Editing a minibinder against a Thorarchaeota exosome protein

The target is an exosome protein from a Thorarchaeota archaeon: MPKGAAMPFIERVAARAYSRATEIVDRVRAAILNLFPEDLRDHVRTNTVRTEGYGQIPIVIVNAVISGKRIAQRTFHHLIGQMSQADRDWLSVSLDRRLDERCMLFLRVDKQEAYIGNIRLAKGPDVISVRVHIREYPRCDQEKVMRFLRETVRSVRQE

The starting design is an 82-residue minibinder: DEEEEEEEEEEKETKELLKVLKEFYKLVEKYAKKLSDKKKKKLLKIADEFIDAFINQKYISKNAMQKAIEEFKKVGDKLLDQ

The site lies mostly on the target's β-strands. It is rich in arginine, including R12, R16, R45 and R131, and also offers hydrophobic and aromatic surface at V49, I59, I61, Y18, Y54 and F106. The starting binder meets it with two helices and the loop after helix 2. Every structure and outcome here is computed, and none has been measured.

Each variant is made from the best design so far and compared with it. Edits always refer to binder residues.

Variant 1. E10M+L18D is predicted to impair binding. In helix 1, E10 forms salt bridges with target R12 and R131, while L18 rests against target T51. The edits remove a charge from between arginines and put one at a packing position. Either could be costly, but the variant cannot be placed reliably on the target, so its new contacts are unknown. The starting design stays.

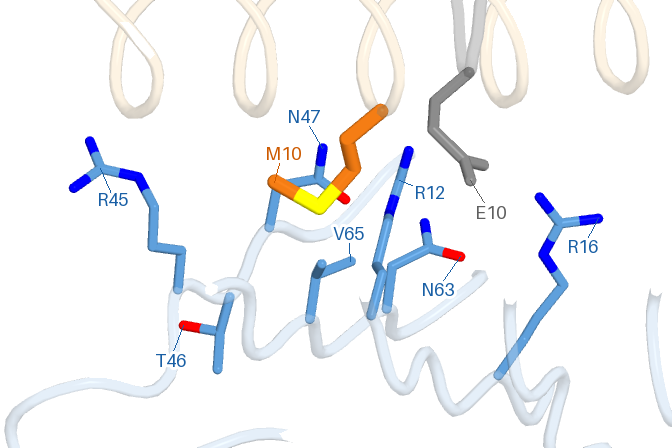
E10M near target R12, R16 and V65, with the old side chain gray, the new one orange and target residues blue, as in all close-ups. In every panel, a dashed line is a polar contact in that particular model; the discussion ignores those that don't recur across predictions.

Variant 2. The T14M+Y25F variant is predicted to bind the target better. In helix 1, T14 lies against target V49, whereas M14 only grazes target R16 and N63. F25 keeps the tyrosine's contacts with target G53, Y54 and I59, so that packing does not need the hydroxyl. Binder E29 and D48 gain hydrogen bonds to the target's G55 backbone and Y54, respectively, while binder L18 and L21 lose packing. Neither edit can be credited alone, and both are carried forward.

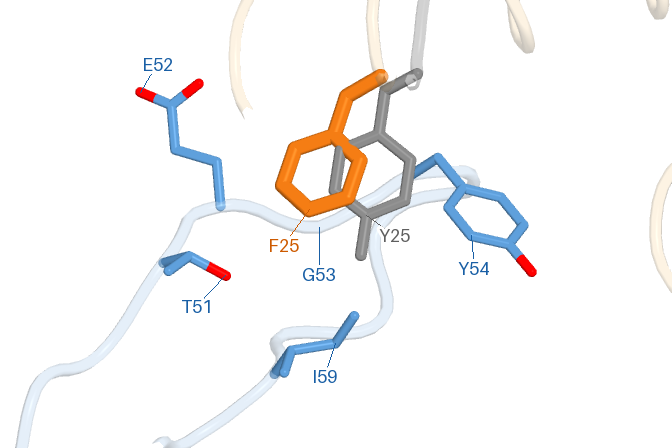
Y25F beside target G53, Y54 and I59.

Variant 3. Relative to the best design so far, E2L+E7M is expected to bind about the same. Near the start of helix 1, E2 hardly reaches target R135 and Y137, and L2 finds no lasting partner. M7 settles against target R45, which E7 only brushes. The added packing brings no clear net benefit, and neither edit is kept.

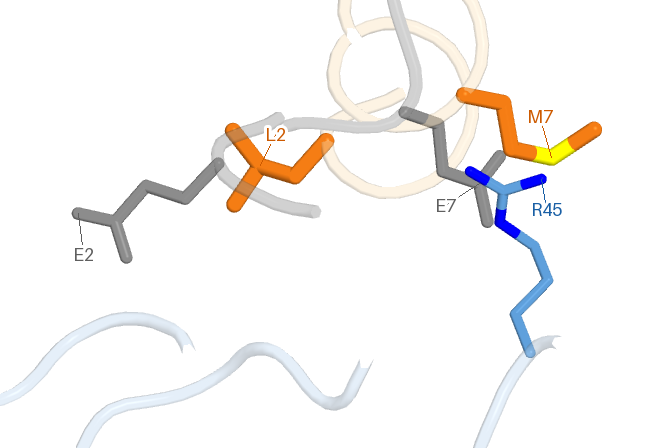
E2L+E7M with target R45, the old binder superimposed on the new pose.

Variant 4. The E13L+Q57L variant loses a great deal of predicted affinity. E13 in helix 1 forms a salt bridge with target R131, and Q57 in the loop hydrogen-bonds to target S129. Leucine can do neither, which suggests that at least one of these positions needs a polar group. No dependable bound structure emerges to show which, and the pair is dropped.

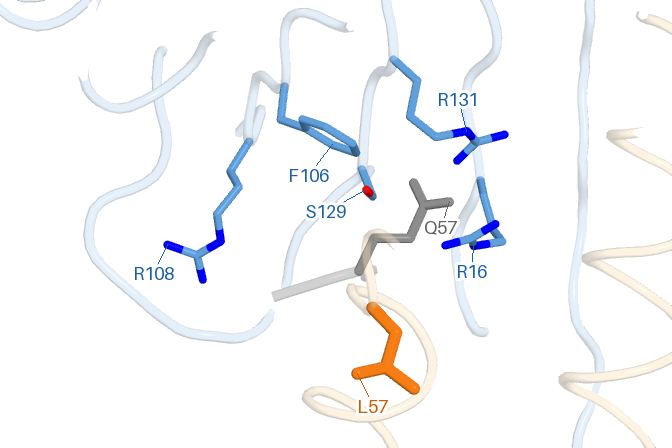
Q57L among target R16, F106, S129 and R131.

Variant 5. With E6N in place, the binder is expected to bind about as before. E6 in helix 1 pairs with target R12 and R135 but also sits near the negative target E11. Neutral N6 hydrogen-bonds to that glutamate and lies against target R12. Relief of repulsion may roughly offset the lost salt bridges. The best design so far is unchanged.

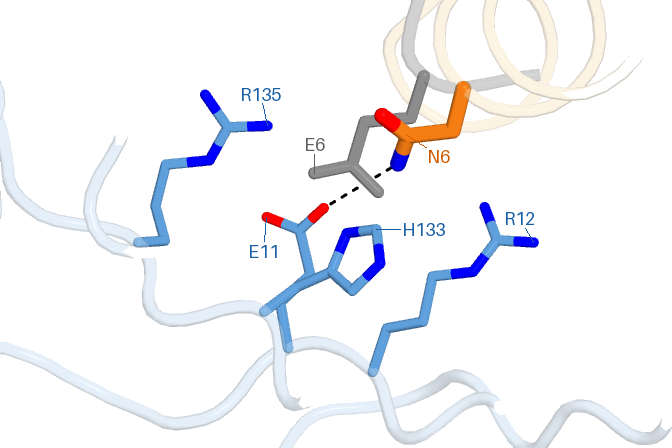
E6N with target E11, R12, H133 and R135.

Variant 6. I55R is predicted to impair binding severely. I55 in helix 2 nestles against target R16, Y18 and I61. Arginine brings a long, positive side chain to this spot, next to a target arginine. Poor fit and charge repulsion are plausible causes, although the variant has no trustworthy placement in which to check them. I55 stays.

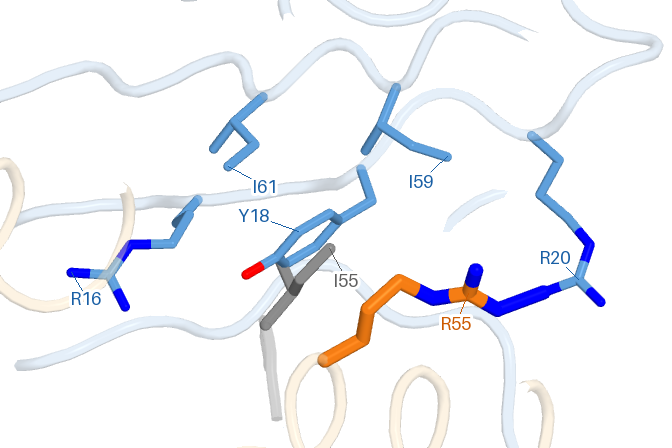
I55R among target R16, Y18, R20 and I61.

Variant 7. The E6N+I51Q variant binds the target better in the prediction. N6 trades the glutamate's salt bridges for a hydrogen bond and packing with target R12. In helix 2, I51 touches target Y54 and I59; Q51 keeps the latter contact and adds a hydrogen bond to target Y18. Since E6N alone changes little, the gain probably comes from I51Q, on its own or together with N6. Glutamine may suit this spot because its carbon stem can pack while its amide bonds. Both edits are carried forward.

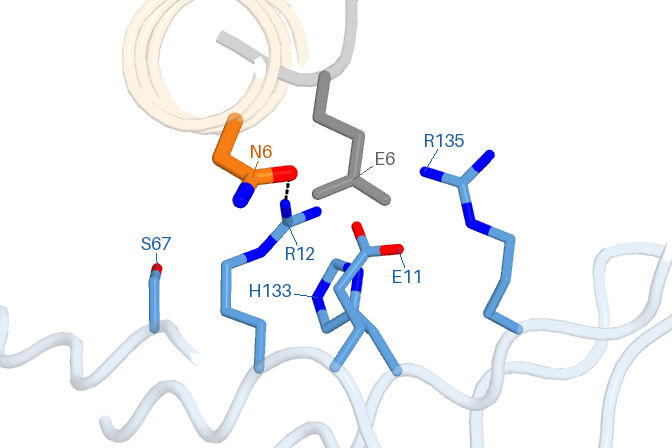
E6N with target E11, R12, S67 and R135.

Variant 8. Relative to the best design so far, L44V is predicted to bind better. Both leucine and valine at this helix 2 position lean on target Y54. Elsewhere, binder E29 gains a hydrogen bond to that tyrosine, while binder L18 loses contact with target V49. The smaller side chain may let the ring settle more favorably, though its own contacts do not explain the gain. V44 is kept.

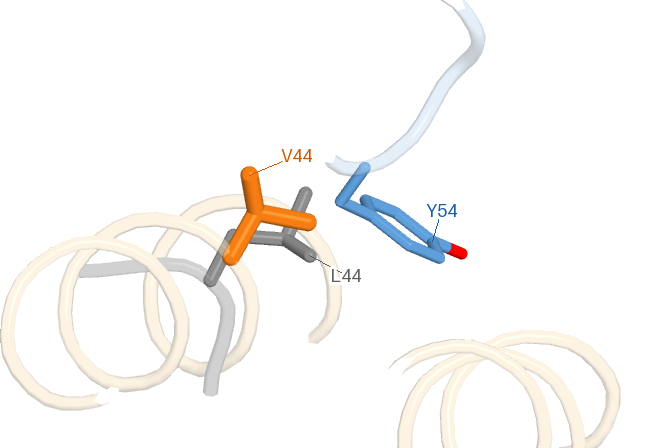
L44V next to target Y54.

Variant 9. The E9D variant roughly keeps its predicted affinity. E9 in helix 1 both lies along target R12 and forms a salt bridge with it. The shorter aspartate gives up the packing but holds the bridge, and binder E10 gains a hydrogen bond to target H133. Side-chain length seems to matter little here. E9 stays.

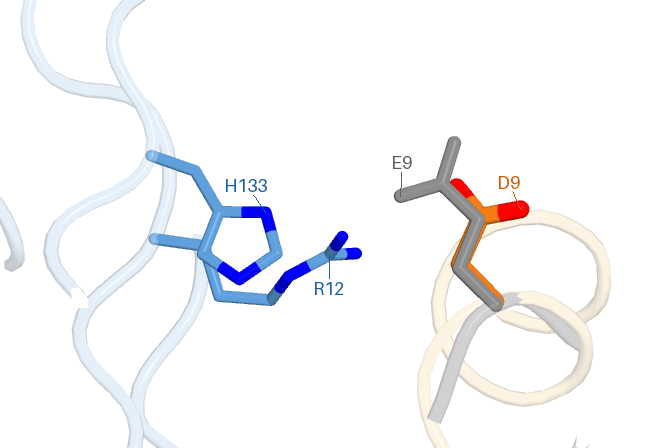
E9D near target R12 and H133.

Variant 10. With E7L+Q57D, the binder is expected to bind the target more readily. L7 replaces a salt bridge to target R45 with packing against the same residue. In the loop, D57 retains the glutamine's contact with target F106 and hydrogen bond to target S129, and exchanges packing on target R131 for a salt bridge with target R16. A small acid plausibly suits these basic surroundings, but the two edits are not tested separately. Binder E13 also gains a salt bridge with target R102. Both edits are carried forward.

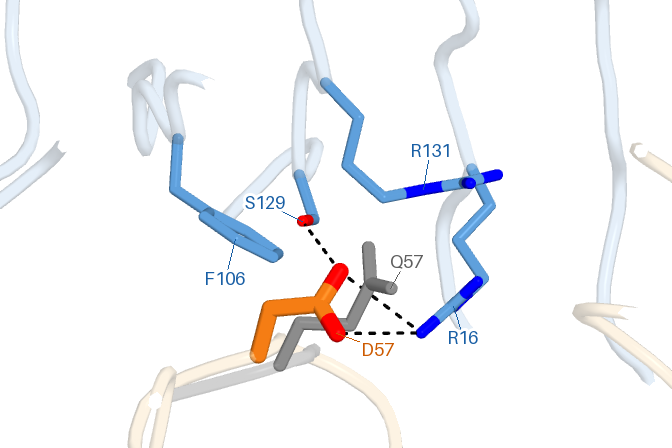
Q57D among target R16, F106, S129 and R131.

Variant 11. V44L+N56L is predicted to make little difference to binding. Position 44 touches target Y54 either way. At the end of helix 2, L56 loses the asparagine's hydrogen bond to the backbone of target P125, but extends its packing from target V127 to Y18 and S129. Because valine outperforms leucine at 44 in variant 8, the two edits may be cancelling each other. Neither is kept.

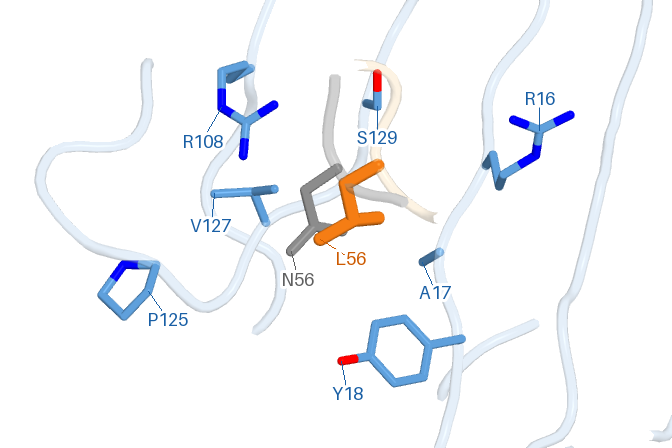
N56L with target Y18, R108, P125, V127 and S129.

Variant 12. The N6E+M14Q variant is modelled to bind the target worse. E6 hydrogen-bonds to target S67 but lacks the asparagine's hold on target R12. M14 by now lies against target V49 and I61; Q14 keeps the first, loses the second and hydrogen-bonds to target N63. Given the neutral swap at position 6 in variant 5, lost hydrophobic contact at 14 is the likelier cause, though it is not isolated. Both edits are dropped.

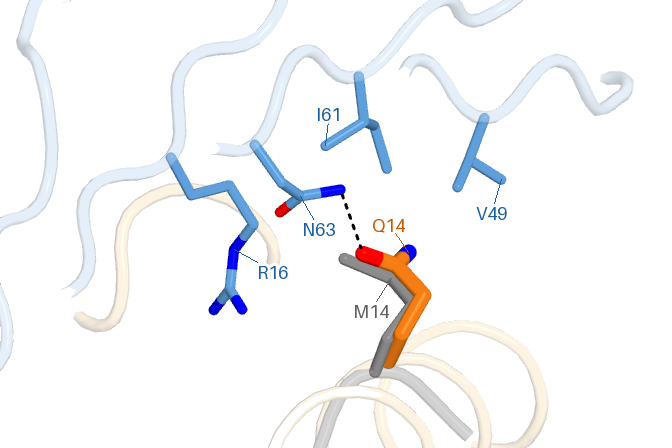
M14Q near target V49, I61 and N63.

Variant 13. Relative to the best design so far, L17V+V44H is expected to bind worse. L17 in helix 1 rests on target R16, which the shorter valine scarcely reaches. H44 stays against target Y54 and adds a hydrogen bond to it. The cost could lie in weaker packing at 17 or in greater bulk and polarity at 44; either way, an extra hydrogen bond does not guarantee a better design. L17 and V44 stay.

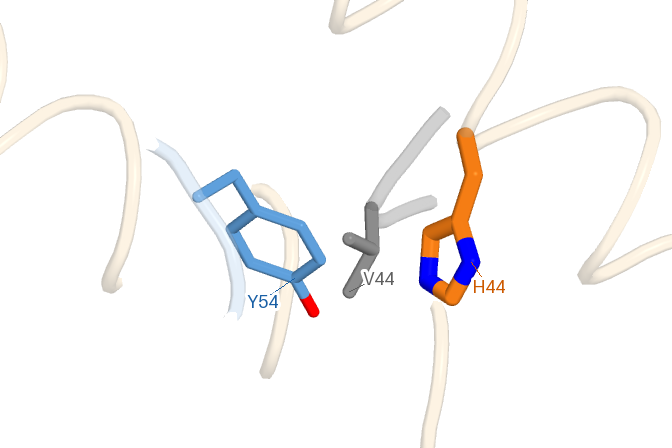
V44H next to target Y54.

Variant 14. The F50Y variant retains about the same computed affinity. Neither phenylalanine nor tyrosine at this helix 2 position makes lasting contact with the target, so the added hydroxyl presumably has nothing to act on at the interface. The edit is not kept.

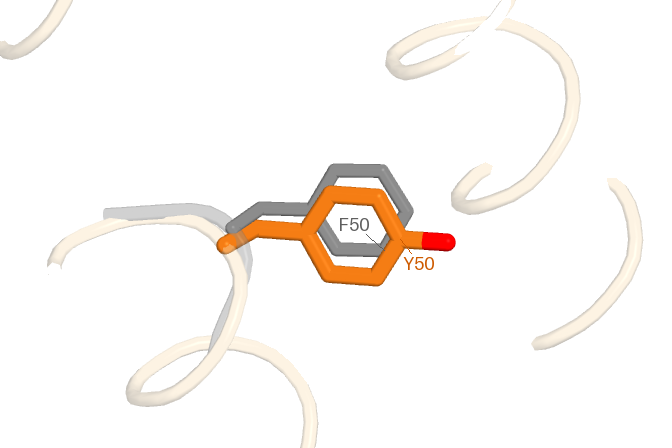
F50Y, with no target residue near enough to draw.

Variant 15. With N6D, the binder is predicted to bind much as before. Like the asparagine, D6 sits against target R12 and S67. It gains a salt bridge to the arginine and a hydrogen bond to the serine, but returns negative charge to the neighborhood of target E11. As in variant 5, attraction and repulsion appear to balance. N6 stays.

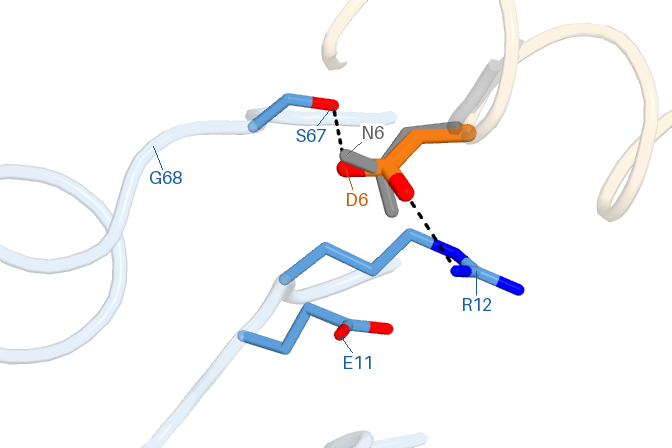
N6D with target E11, R12 and S67.

Variant 16. L7W+I60Y is predicted to weaken binding greatly. W7 keeps the leucine's contact with target R45 and also reaches target V65. In the loop, I60 fits against target R98 and F106; Y60 keeps the phenylalanine but shifts to target D100 and hydrogen-bonds to the target's R97 backbone. Binder E3 loses its salt bridge with target R45, and binder E29 its hydrogen bond to target Y54. The large rings may disturb the overall fit, but the contacts do not clearly explain so large a drop. Both edits are discarded.

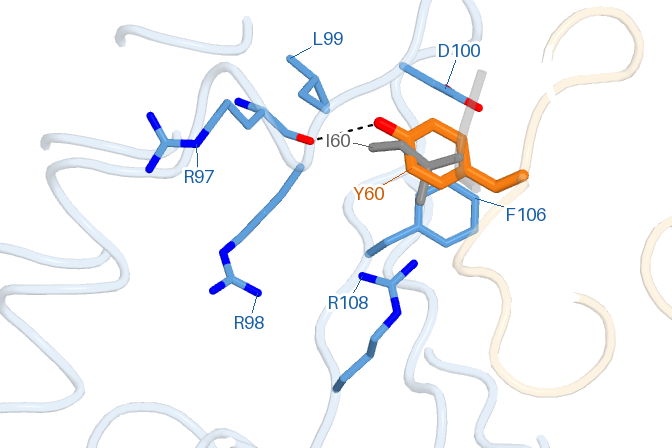
I60Y among target R97, R98, D100 and F106.

Variant 17. The E10A+F25Y variant is expected to bind the target worse. E10 forms salt bridges with target R12 and R131, hydrogen-bonds to target H133 and lies against target A14 and V65. Alanine retains only a faint touch on target R12. Y25 has the same partners as F25, so the missing glutamate is the more visible cause, even though binder E13 takes over its polar contacts. A cost from the hydroxyl cannot be excluded. Neither edit is kept.

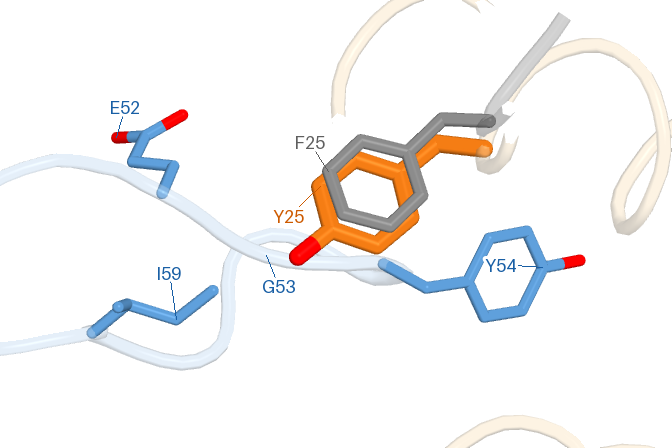
F25Y beside target G53, Y54 and I59.

Variant 18. Relative to the best design so far, M14T+I60S is predicted to bind far worse. T14 exchanges the methionine's packing on target V49 and I61 for a hydrogen bond to target N63. S60 still touches target F106 and bonds through its backbone to target R102, but loses target R98. Both edits replace hydrophobic side chains with small polar ones, and the new polar contacts apparently fail to compensate. Both are dropped.

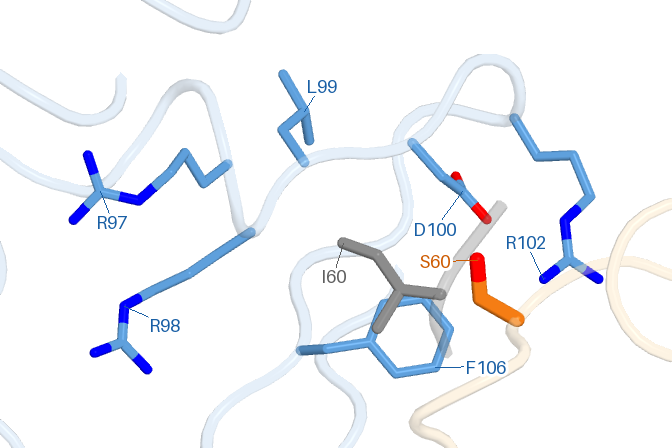
I60S among target R98, R102 and F106.

The overall best is variant 10, which carries E6N+E7L+T14M+Y25F+L44V+I51Q+Q57D. It is predicted to bind far better than the start, and its interface is modelled with confidence.

Its sequence is: DEEEENLEEEEKEMKELLKVLKEFFKLVEKYAKKLSDKKKKKLVKIADEFQDAFINDKYISKNAMQKAIEEFKKVGDKLLDQ

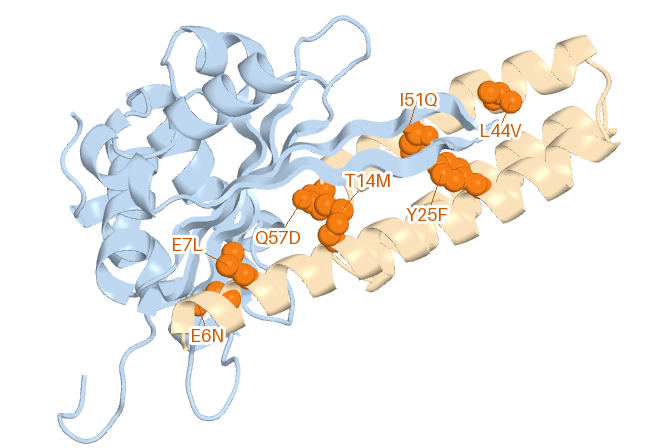
The whole final complex, with the target pale blue, the binder pale orange and side chains that differ from the start as orange spheres.

The predictions favor a binder that meets the target's arginines with well-placed acids. Binder E10 pairs with target R12 and R131, and binder D57 with target R16. Binder E3, E9, E13 and D52 add salt bridges to target R45, R12, R102 and R20, respectively.

Between these charges, they favor hydrophobic side chains of fitting size: binder M14 on target V49 and I61, binder I55 on target Y18 and I61, and binder I60 on target R98 and F106. Around target Y54, the preferred binder has an aromatic F25, a compact V44 and a hydrogen-bonding E29, while its Q51 offers an amide to target Y18. Single edits support the choices at 44 and 55; most other preferences are inferred from pairs.

The predictions argue against arginine at binder position 55 and, less directly, against removing the acid at 10, placing polar residues at 14, shortening 17, charging 18, or putting leucine at both 13 and 57. Variants with tyrosine or serine at 60 also fare very poorly. Binder positions 2, 6, 9 and 50 appear tolerant of the changes tried. Overall, preserving close packing and matched charges is favored over collecting extra hydrogen bonds.